Our target is PilI, a protein from Pseudomonas aeruginosa. The site is made mostly of loops and strands, with hydrophobic side chains lying among polar and charged ones, and the binder is a nanobody of 121 residues.

Here is the target: MSDVQTPFQLLVDIDQRCRRLAAGLPAQQEAVQSWSGIGFRMGGRFFVAPMGEVGEVLHEPRYTQLPGVKTWVKGVANVRGRLLPIMDLCGFLGTELSPLRKQRRVLVVEHLDVFAGLIVDEVFGMQHFPVDTFSEQLPPLEAALQPFIHGVFHREQPWLVFSPHALAQHQGFLDVAV

And here is the starting nanobody: EVQLVESGGGLVQPGGSLTLSCAASGSTSNIYLMAWYRQAPGKKRELVAGITIGGRTLYMDSVKGRFTISRDNAKNSVYLQMNSLRAEDTAVYYCTALQLSDDSDGVYQYWGQGTLVTVSS

Here is the predicted structure of the unmutated complex.
Amino acid sequence: MSDVQTPFQLLVDIDQRCRRLAAGLPAQQEAVQSWSGIGFRMGGRFFVAPMGEVGEVLHEPRYTQLPGVKTWVKGVANVRGRLLPIMDLCGFLGTELSPLRKQRRVLVVEHLDVFAGLIVDEVFGMQHFPVDTFSEQLPPLEAALQPFIHGVFHREQPWLVFSPHALAQHQGFLDVAV
Amino acid sequence: EVQLVESGGGLVQPGGSLTLSCAASGSTSNIYLMAWYRQAPGKKRELVAGITIGGRTLYMDSVKGRFTISRDNAKNSVYLQMNSLRAEDTAVYYCTALQLSDDSDGVYQYWGQGTLVTVSS
């Protein structure tokens, strides 16, 4: 094993190889060099989660509070017969949710044995970025946020690539008991 | 409606062991989570250990390695094996259960009456 690729890098490599091989063929379709993710907002910043790292987007459900847990663990909800812990992602990261409650959404993440709902300020839906606008050079970020950011796409403003799977593996996020 | 009954509390010397039991009765379908909490005099109730219907466990840091939670789904019972007991483990221990509604998005929480554990010379 001489190289380790992220899923994003693998998709880019496949696309480039397909373009080179397709040159000169009849009925050629050009490969679209774009990356897609679920766009959302927290603390005045714009984020995008990789496709496949968010299972669904919900309105904030009714939840039951639990004693003895961190303040950012809001409670649990019964979502179609499954118990979904509801987490305030802004609170976990040391910021506050927007007072505009109607804009809030819950990103459902299921990775390995973690099943959780993440409250964010707003969800913009699917966002598409040309892959050549991606950079691993991050703007200045809070230390709490850095473990989850894999890069940035530059459009009219920066869109930080946030990995819910990295969050689901992070010990500070997993340690919910006070 | 679910009723929870704890048993197994008592007086034990430091370094000793006890096993707490909690049995759920009544309408016990879909009890997803069972857990033990404890409350010492003058202190807030704190989560000690929990176990899901699938067997996944959670422990507070101060009891890891000393306490073991287990569950018998057929009997709707949960057990807490407490080893290497210390004076600071003295508390009333409460069983709790979270039940998912069959017909709605409801989550119901039930509590037992508590069982006293005293760790003293």

All the structures and effects on binding come from computation, with nothing measured. Residues are numbered sequentially along each chain, not by an antibody scheme.

At the start, the nanobody's CDR3 rests Leu98 on the target's Leu66 and Leu100 on its Asn78 and Leu83, while the loop's backbone hydrogen-bonds to that same Asn78. Framework residues Tyr37 and Trp111 lie against PilI's Pro67. Each variant is built on the best design so far, which we call the reference, and compared with it.

We begin in CDR2 with leucine 58 to phenylalanine, which ranks about level with the reference. Leucine sits against the target's Val176, whereas the larger ring only grazes it. Contacts come and go elsewhere with no net benefit, so leucine stays.

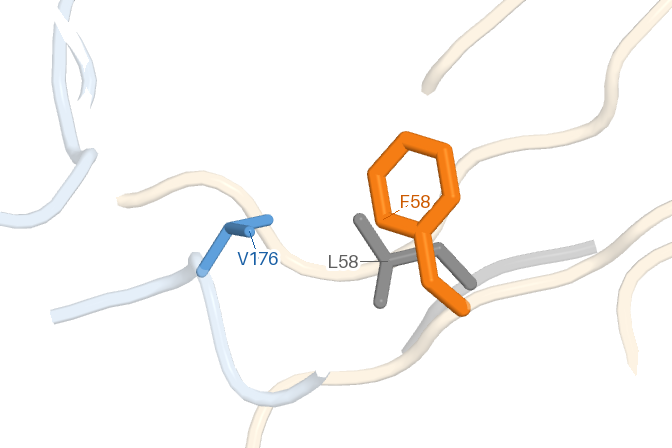
Leucine 58 to phenylalanine beside Val176, with the old side chain gray, the new one orange and the target blue. Each close-up shows one of several predicted models, with close polar atoms joined by dashes; a bond that most other predictions lack is treated as absent in the text.

Leucine 100 to proline, in CDR3, is expected to enhance affinity, and this variant becomes the reference. Proline keeps the contacts with PilI's Asn78 and Leu83 and adds Gly81, while framework Lys64 gains a salt bridge to the target's Asp175. The ring may steady a useful loop shape in this setting.

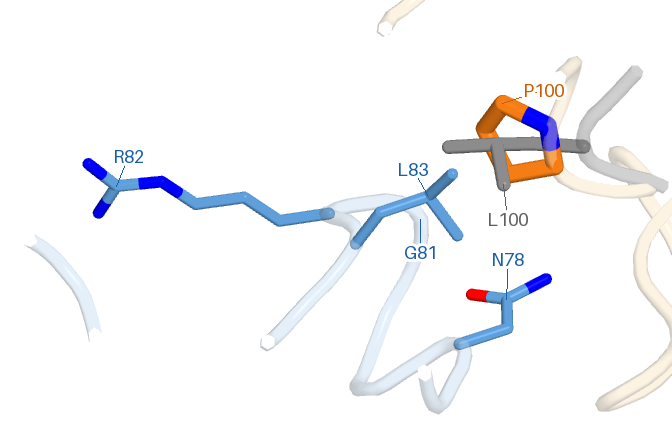
Leucine 100 to proline, with target residues Asn78, Gly81, Arg82 and Leu83.

The next variant combines tyrosine 32 to valine, leucine 58 to isoleucine, serine 101 to asparagine and valine 107 to asparagine. It ranks far lower. In the reference, Tyr32 and Val107 both touch the target's Leu83, and the backbone of Ser101 bonds to its Asn78. Thinner hydrophobic cover could matter, but the new pose is unreliable and no single mutation can be blamed.

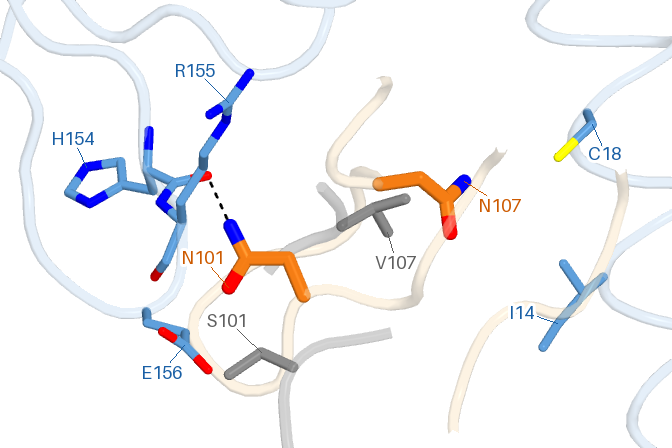
Valine 107 to asparagine and serine 101 to asparagine, with the old binder laid onto the new pose near target Ile14, Cys18, His154, Arg155 and Glu156.

Tyrosine 32 to phenylalanine, alone in CDR1, is predicted to be damaging. Tyrosine leans on PilI's Leu83, and although only its hydroxyl is removed, the nanobody can no longer be placed with confidence. The old contact doesn't explain why.

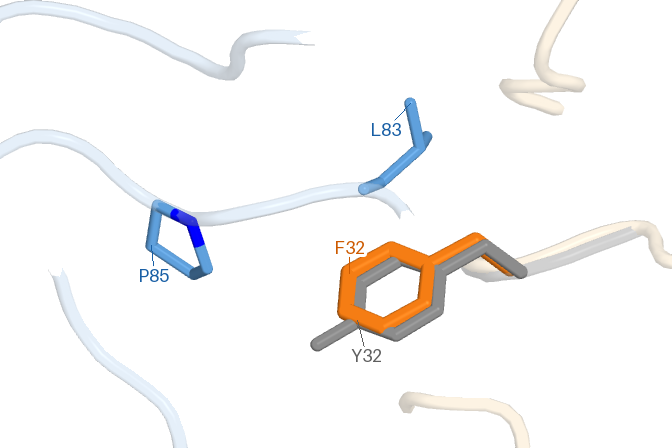
Tyrosine 32 to phenylalanine, near target Leu83 and Pro85.

Now take arginine 56 to tyrosine, proline 100 to asparagine, serine 104 to tyrosine and valine 107 to glutamine. Together they are expected to reduce affinity sharply. In the reference, Arg56 of CDR2 hydrogen-bonds to the target backbone at Leu112 and Asp113, and the other three all meet PilI's Asn78. Disturbing both areas may be too much, though we have no trustworthy pose to check.

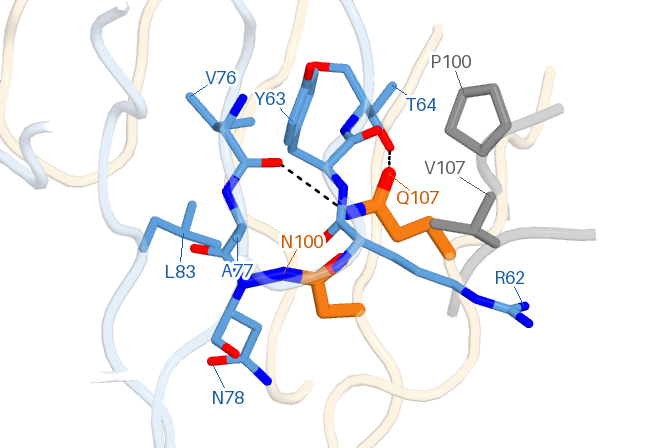
Valine 107 to glutamine and proline 100 to asparagine, with target residues including Thr64, Asn78 and Leu83.

On its own, proline 100 to valine ranks far lower. Proline's fit against the target's Asn78, Gly81 and Leu83 gives way to an uncertain binding mode. Valine is also hydrophobic, so the trouble may be its shape, which branches right beside the backbone.

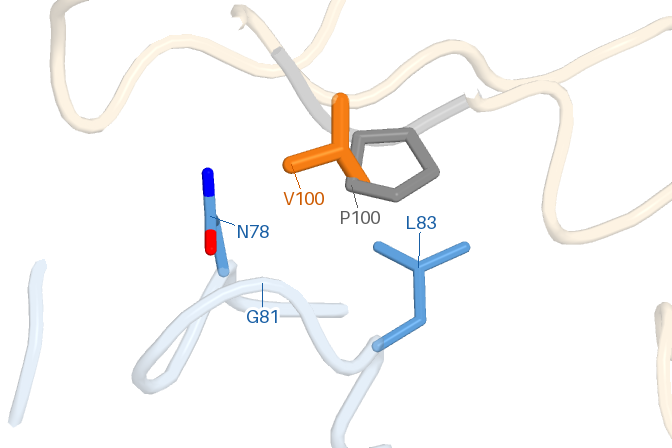
Proline 100 to valine, facing target Asn78, Gly81 and Leu83.

In CDR2, glycine 54 to arginine is predicted to be tolerated, without benefit. Neither residue makes lasting contact with PilI, so the added charge appears to have no partner. The reference still carries only the Pro100 mutation.

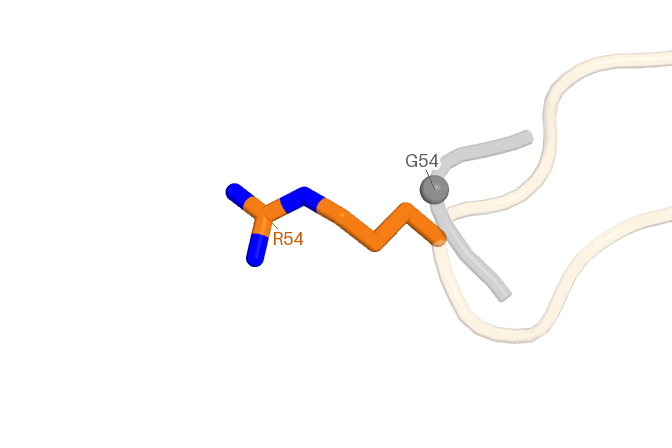
Glycine 54 to arginine, with no target residue near enough to draw.

Glycine 106 to aspartate, in CDR3, ranks slightly higher and is carried forward. The backbone hydrogen bond to the target's Asn78 survives, and the new carboxylate forms a salt bridge with its Arg62. That pairing of opposite charges plausibly supplies the small gain.

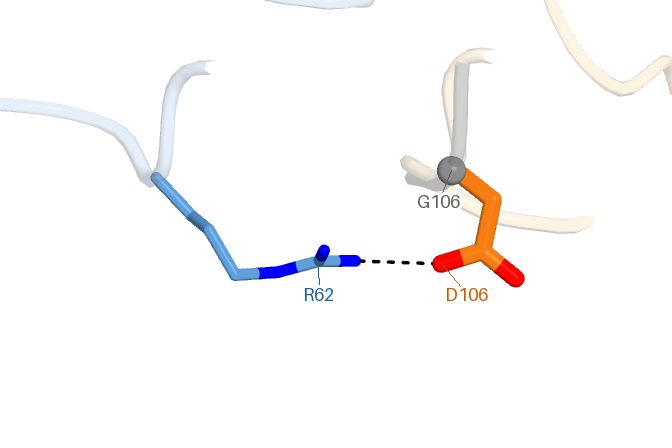
Glycine 106 to aspartate, beside target Arg62.

Further along the loop, glutamine 109 to leucine is predicted to be advantageous, and it joins the reference. Glutamine brushes PilI's Gln65 and Leu66, and leucine just as lightly brushes Leu66 and Pro67. A nonpolar side chain may suit those neighbors, but such faint contacts explain little.

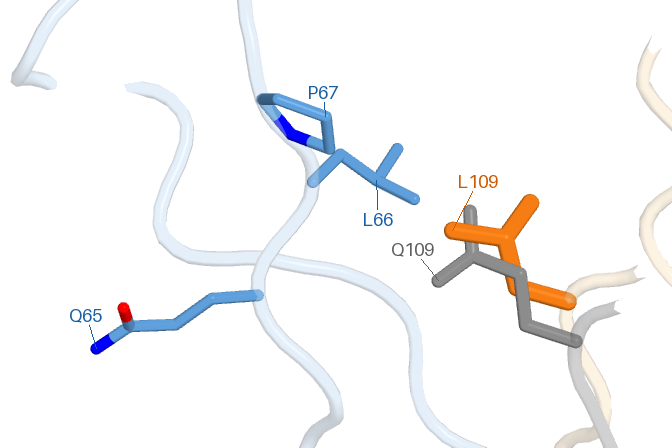
Glutamine 109 to leucine, near target Gln65, Leu66 and Pro67.

Changing aspartate 106 to histidine is expected to reduce affinity. The backbone still bonds to the target's Asn78, but the salt bridge with Arg62 becomes a hydrogen bond, and the nanobody's Arg56 loses its salt bridge to PilI's Asp113. With glycine and histidine both behind aspartate, negative charge seems to be what helps here, and Asp106 stays.

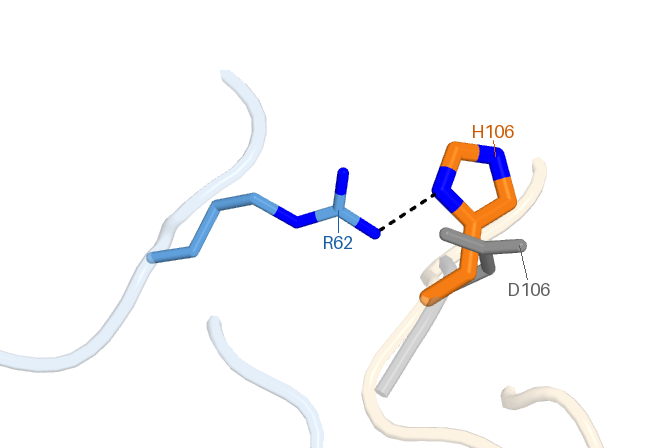
Aspartate 106 to histidine, beside target Arg62.

Leucine 98 to tryptophan, in CDR3, is predicted to be severely damaging. Leucine nestles among the target's Leu66, Val76 and Leu83. Tryptophan reaches Thr64 and Pro67 but gives up Leu83, and framework Leu47 comes away from PilI's Gly68 and Ala177. The bulky ring probably shifts the surrounding interface.

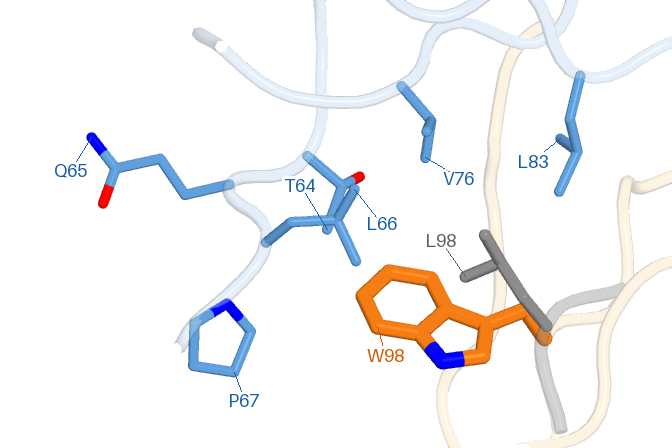
Leucine 98 to tryptophan, among target Thr64, Gln65, Leu66, Pro67, Val76 and Leu83.

With leucine 58 to valine, the ranking is essentially unchanged, and the reference stands. Here leucine only skims the target's Val176 and Ala177, while valine settles against Val176. As with phenylalanine, the exact hydrophobic shape seems to matter little.

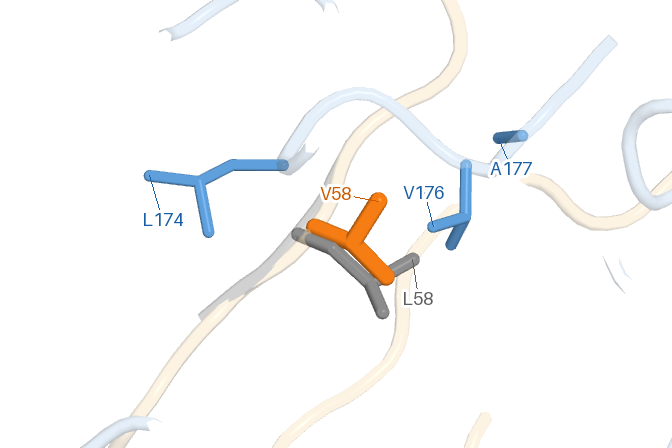
Leucine 58 to valine, near target Leu174, Val176 and Ala177.

Proline 100 to threonine ranks lower and is set aside. Threonine retains proline's contacts with PilI's Gly81 and Leu83, touches Asn78 and hydrogen-bonds to the Gly81 backbone, so the contacts don't account for the drop. Like valine, it branches next to the backbone, which this loop may accommodate poorly.

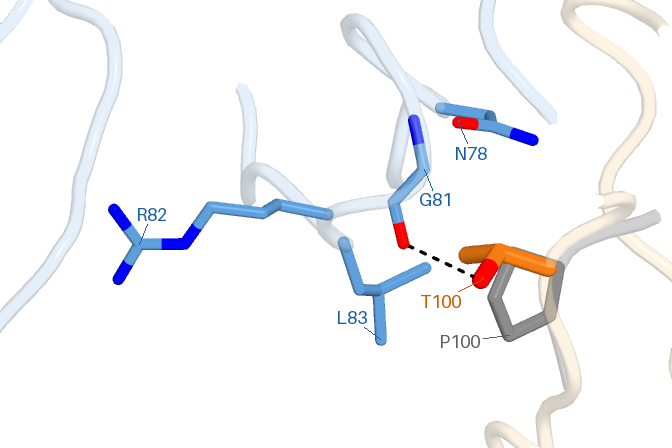
Proline 100 to threonine, with target Asn78, Gly81, Arg82 and Leu83.

Another variant combines tyrosine 32 to glutamate, proline 100 to leucine, aspartate 102 to proline and leucine 109 to glutamine. It is expected to enhance affinity and becomes the reference. The restored Leu100 spans the target's Asn78, Gly81, Arg82 and Leu83, where proline was touching Gly81 and Leu83. Glu32 lies against Leu83 as tyrosine did, the restored Gln109 remains peripheral, and position 102 has no steady contact before or after. Pro102 might shape CDR3 so that leucine fits better, but we cannot divide the credit. Notice that two earlier gains are reversed here, so a residue's value may depend on its neighbors.

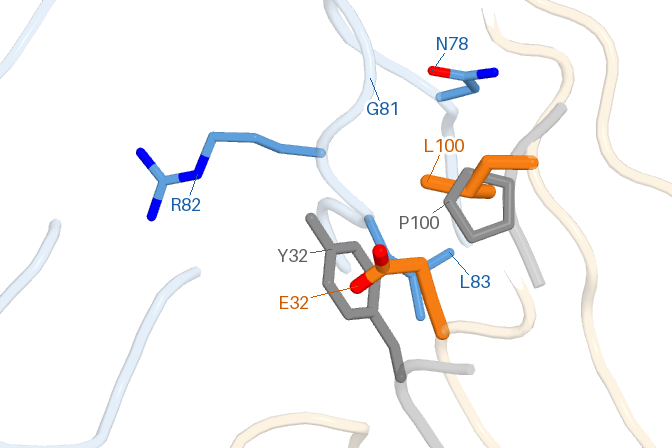
Proline 100 to leucine and tyrosine 32 to glutamate, with target Asn78, Gly81, Arg82 and Leu83.

Leucine 33 to phenylalanine, in CDR1, ranks higher and is kept. Leucine rests on PilI's Leu83, yet phenylalanine hardly reaches it, so direct contact doesn't explain the gain. Perhaps the ring supports the nanobody's own loops.

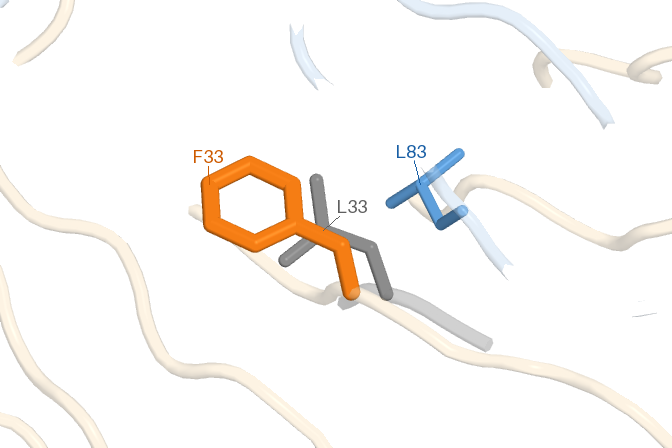
Leucine 33 to phenylalanine, near target Leu83.

That variant is the best overall, and it ranks far higher than the start, with a confidently predicted interface. It differs from the starting nanobody by Glu32, Phe33, Pro102 and Asp106.

Here is its sequence: EVQLVESGGGLVQPGGSLTLSCAASGSTSNIEFMAWYRQAPGKKRELVAGITIGGRTLYMDSVKGRFTISRDNAKNSVYLQMNSLRAEDTAVYYCTALQLSPDSDDVYQYWGQGTLVTVSS

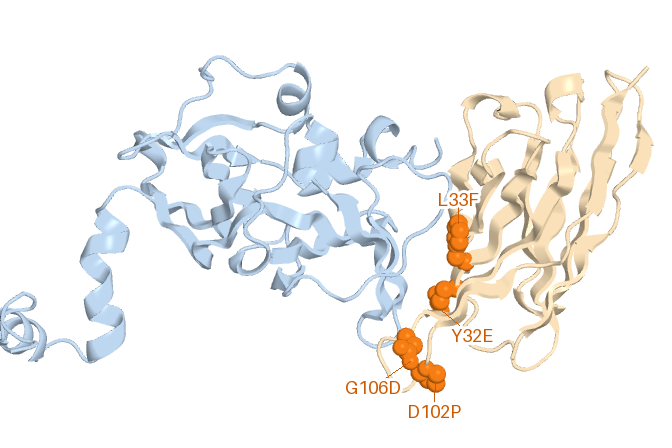
The whole final complex, with PilI pale blue, the nanobody pale orange and the side chains that differ from the start as orange spheres.

So what does PilI want from a binder? The predictions favor a CDR3 with moderately sized hydrophobic side chains: Leu98 on the target's Leu66, Leu100 across its Asn78 and Gly81 to Leu83, and Val107 on its Ala77 and Asn78. The binder's backbone at 101, 104 and 106 hydrogen-bonds to that asparagine, and aspartates at 105 and 106 pair with PilI's Arg62.

Around this center, the modelled framework holds the target's Pro67 with aromatic Tyr37 and Trp111, covers its Gly68 and Ala177 with Leu47, and offers Lys64 to its Asp175, while Arg56 in CDR2 meets its Asp113. Phenylalanine is favored at binder position 33, whereas Glu32 and Pro102 are supported only as part of a combination. Position 58 accepts several hydrophobic shapes, and arginine at 54 adds nothing.

The predictions argue against tryptophan at 98, valine or threonine at 100, histidine in place of the acid at 106, and phenylalanine in place of tyrosine at 32. They also caution us that an added contact need not mean a better design.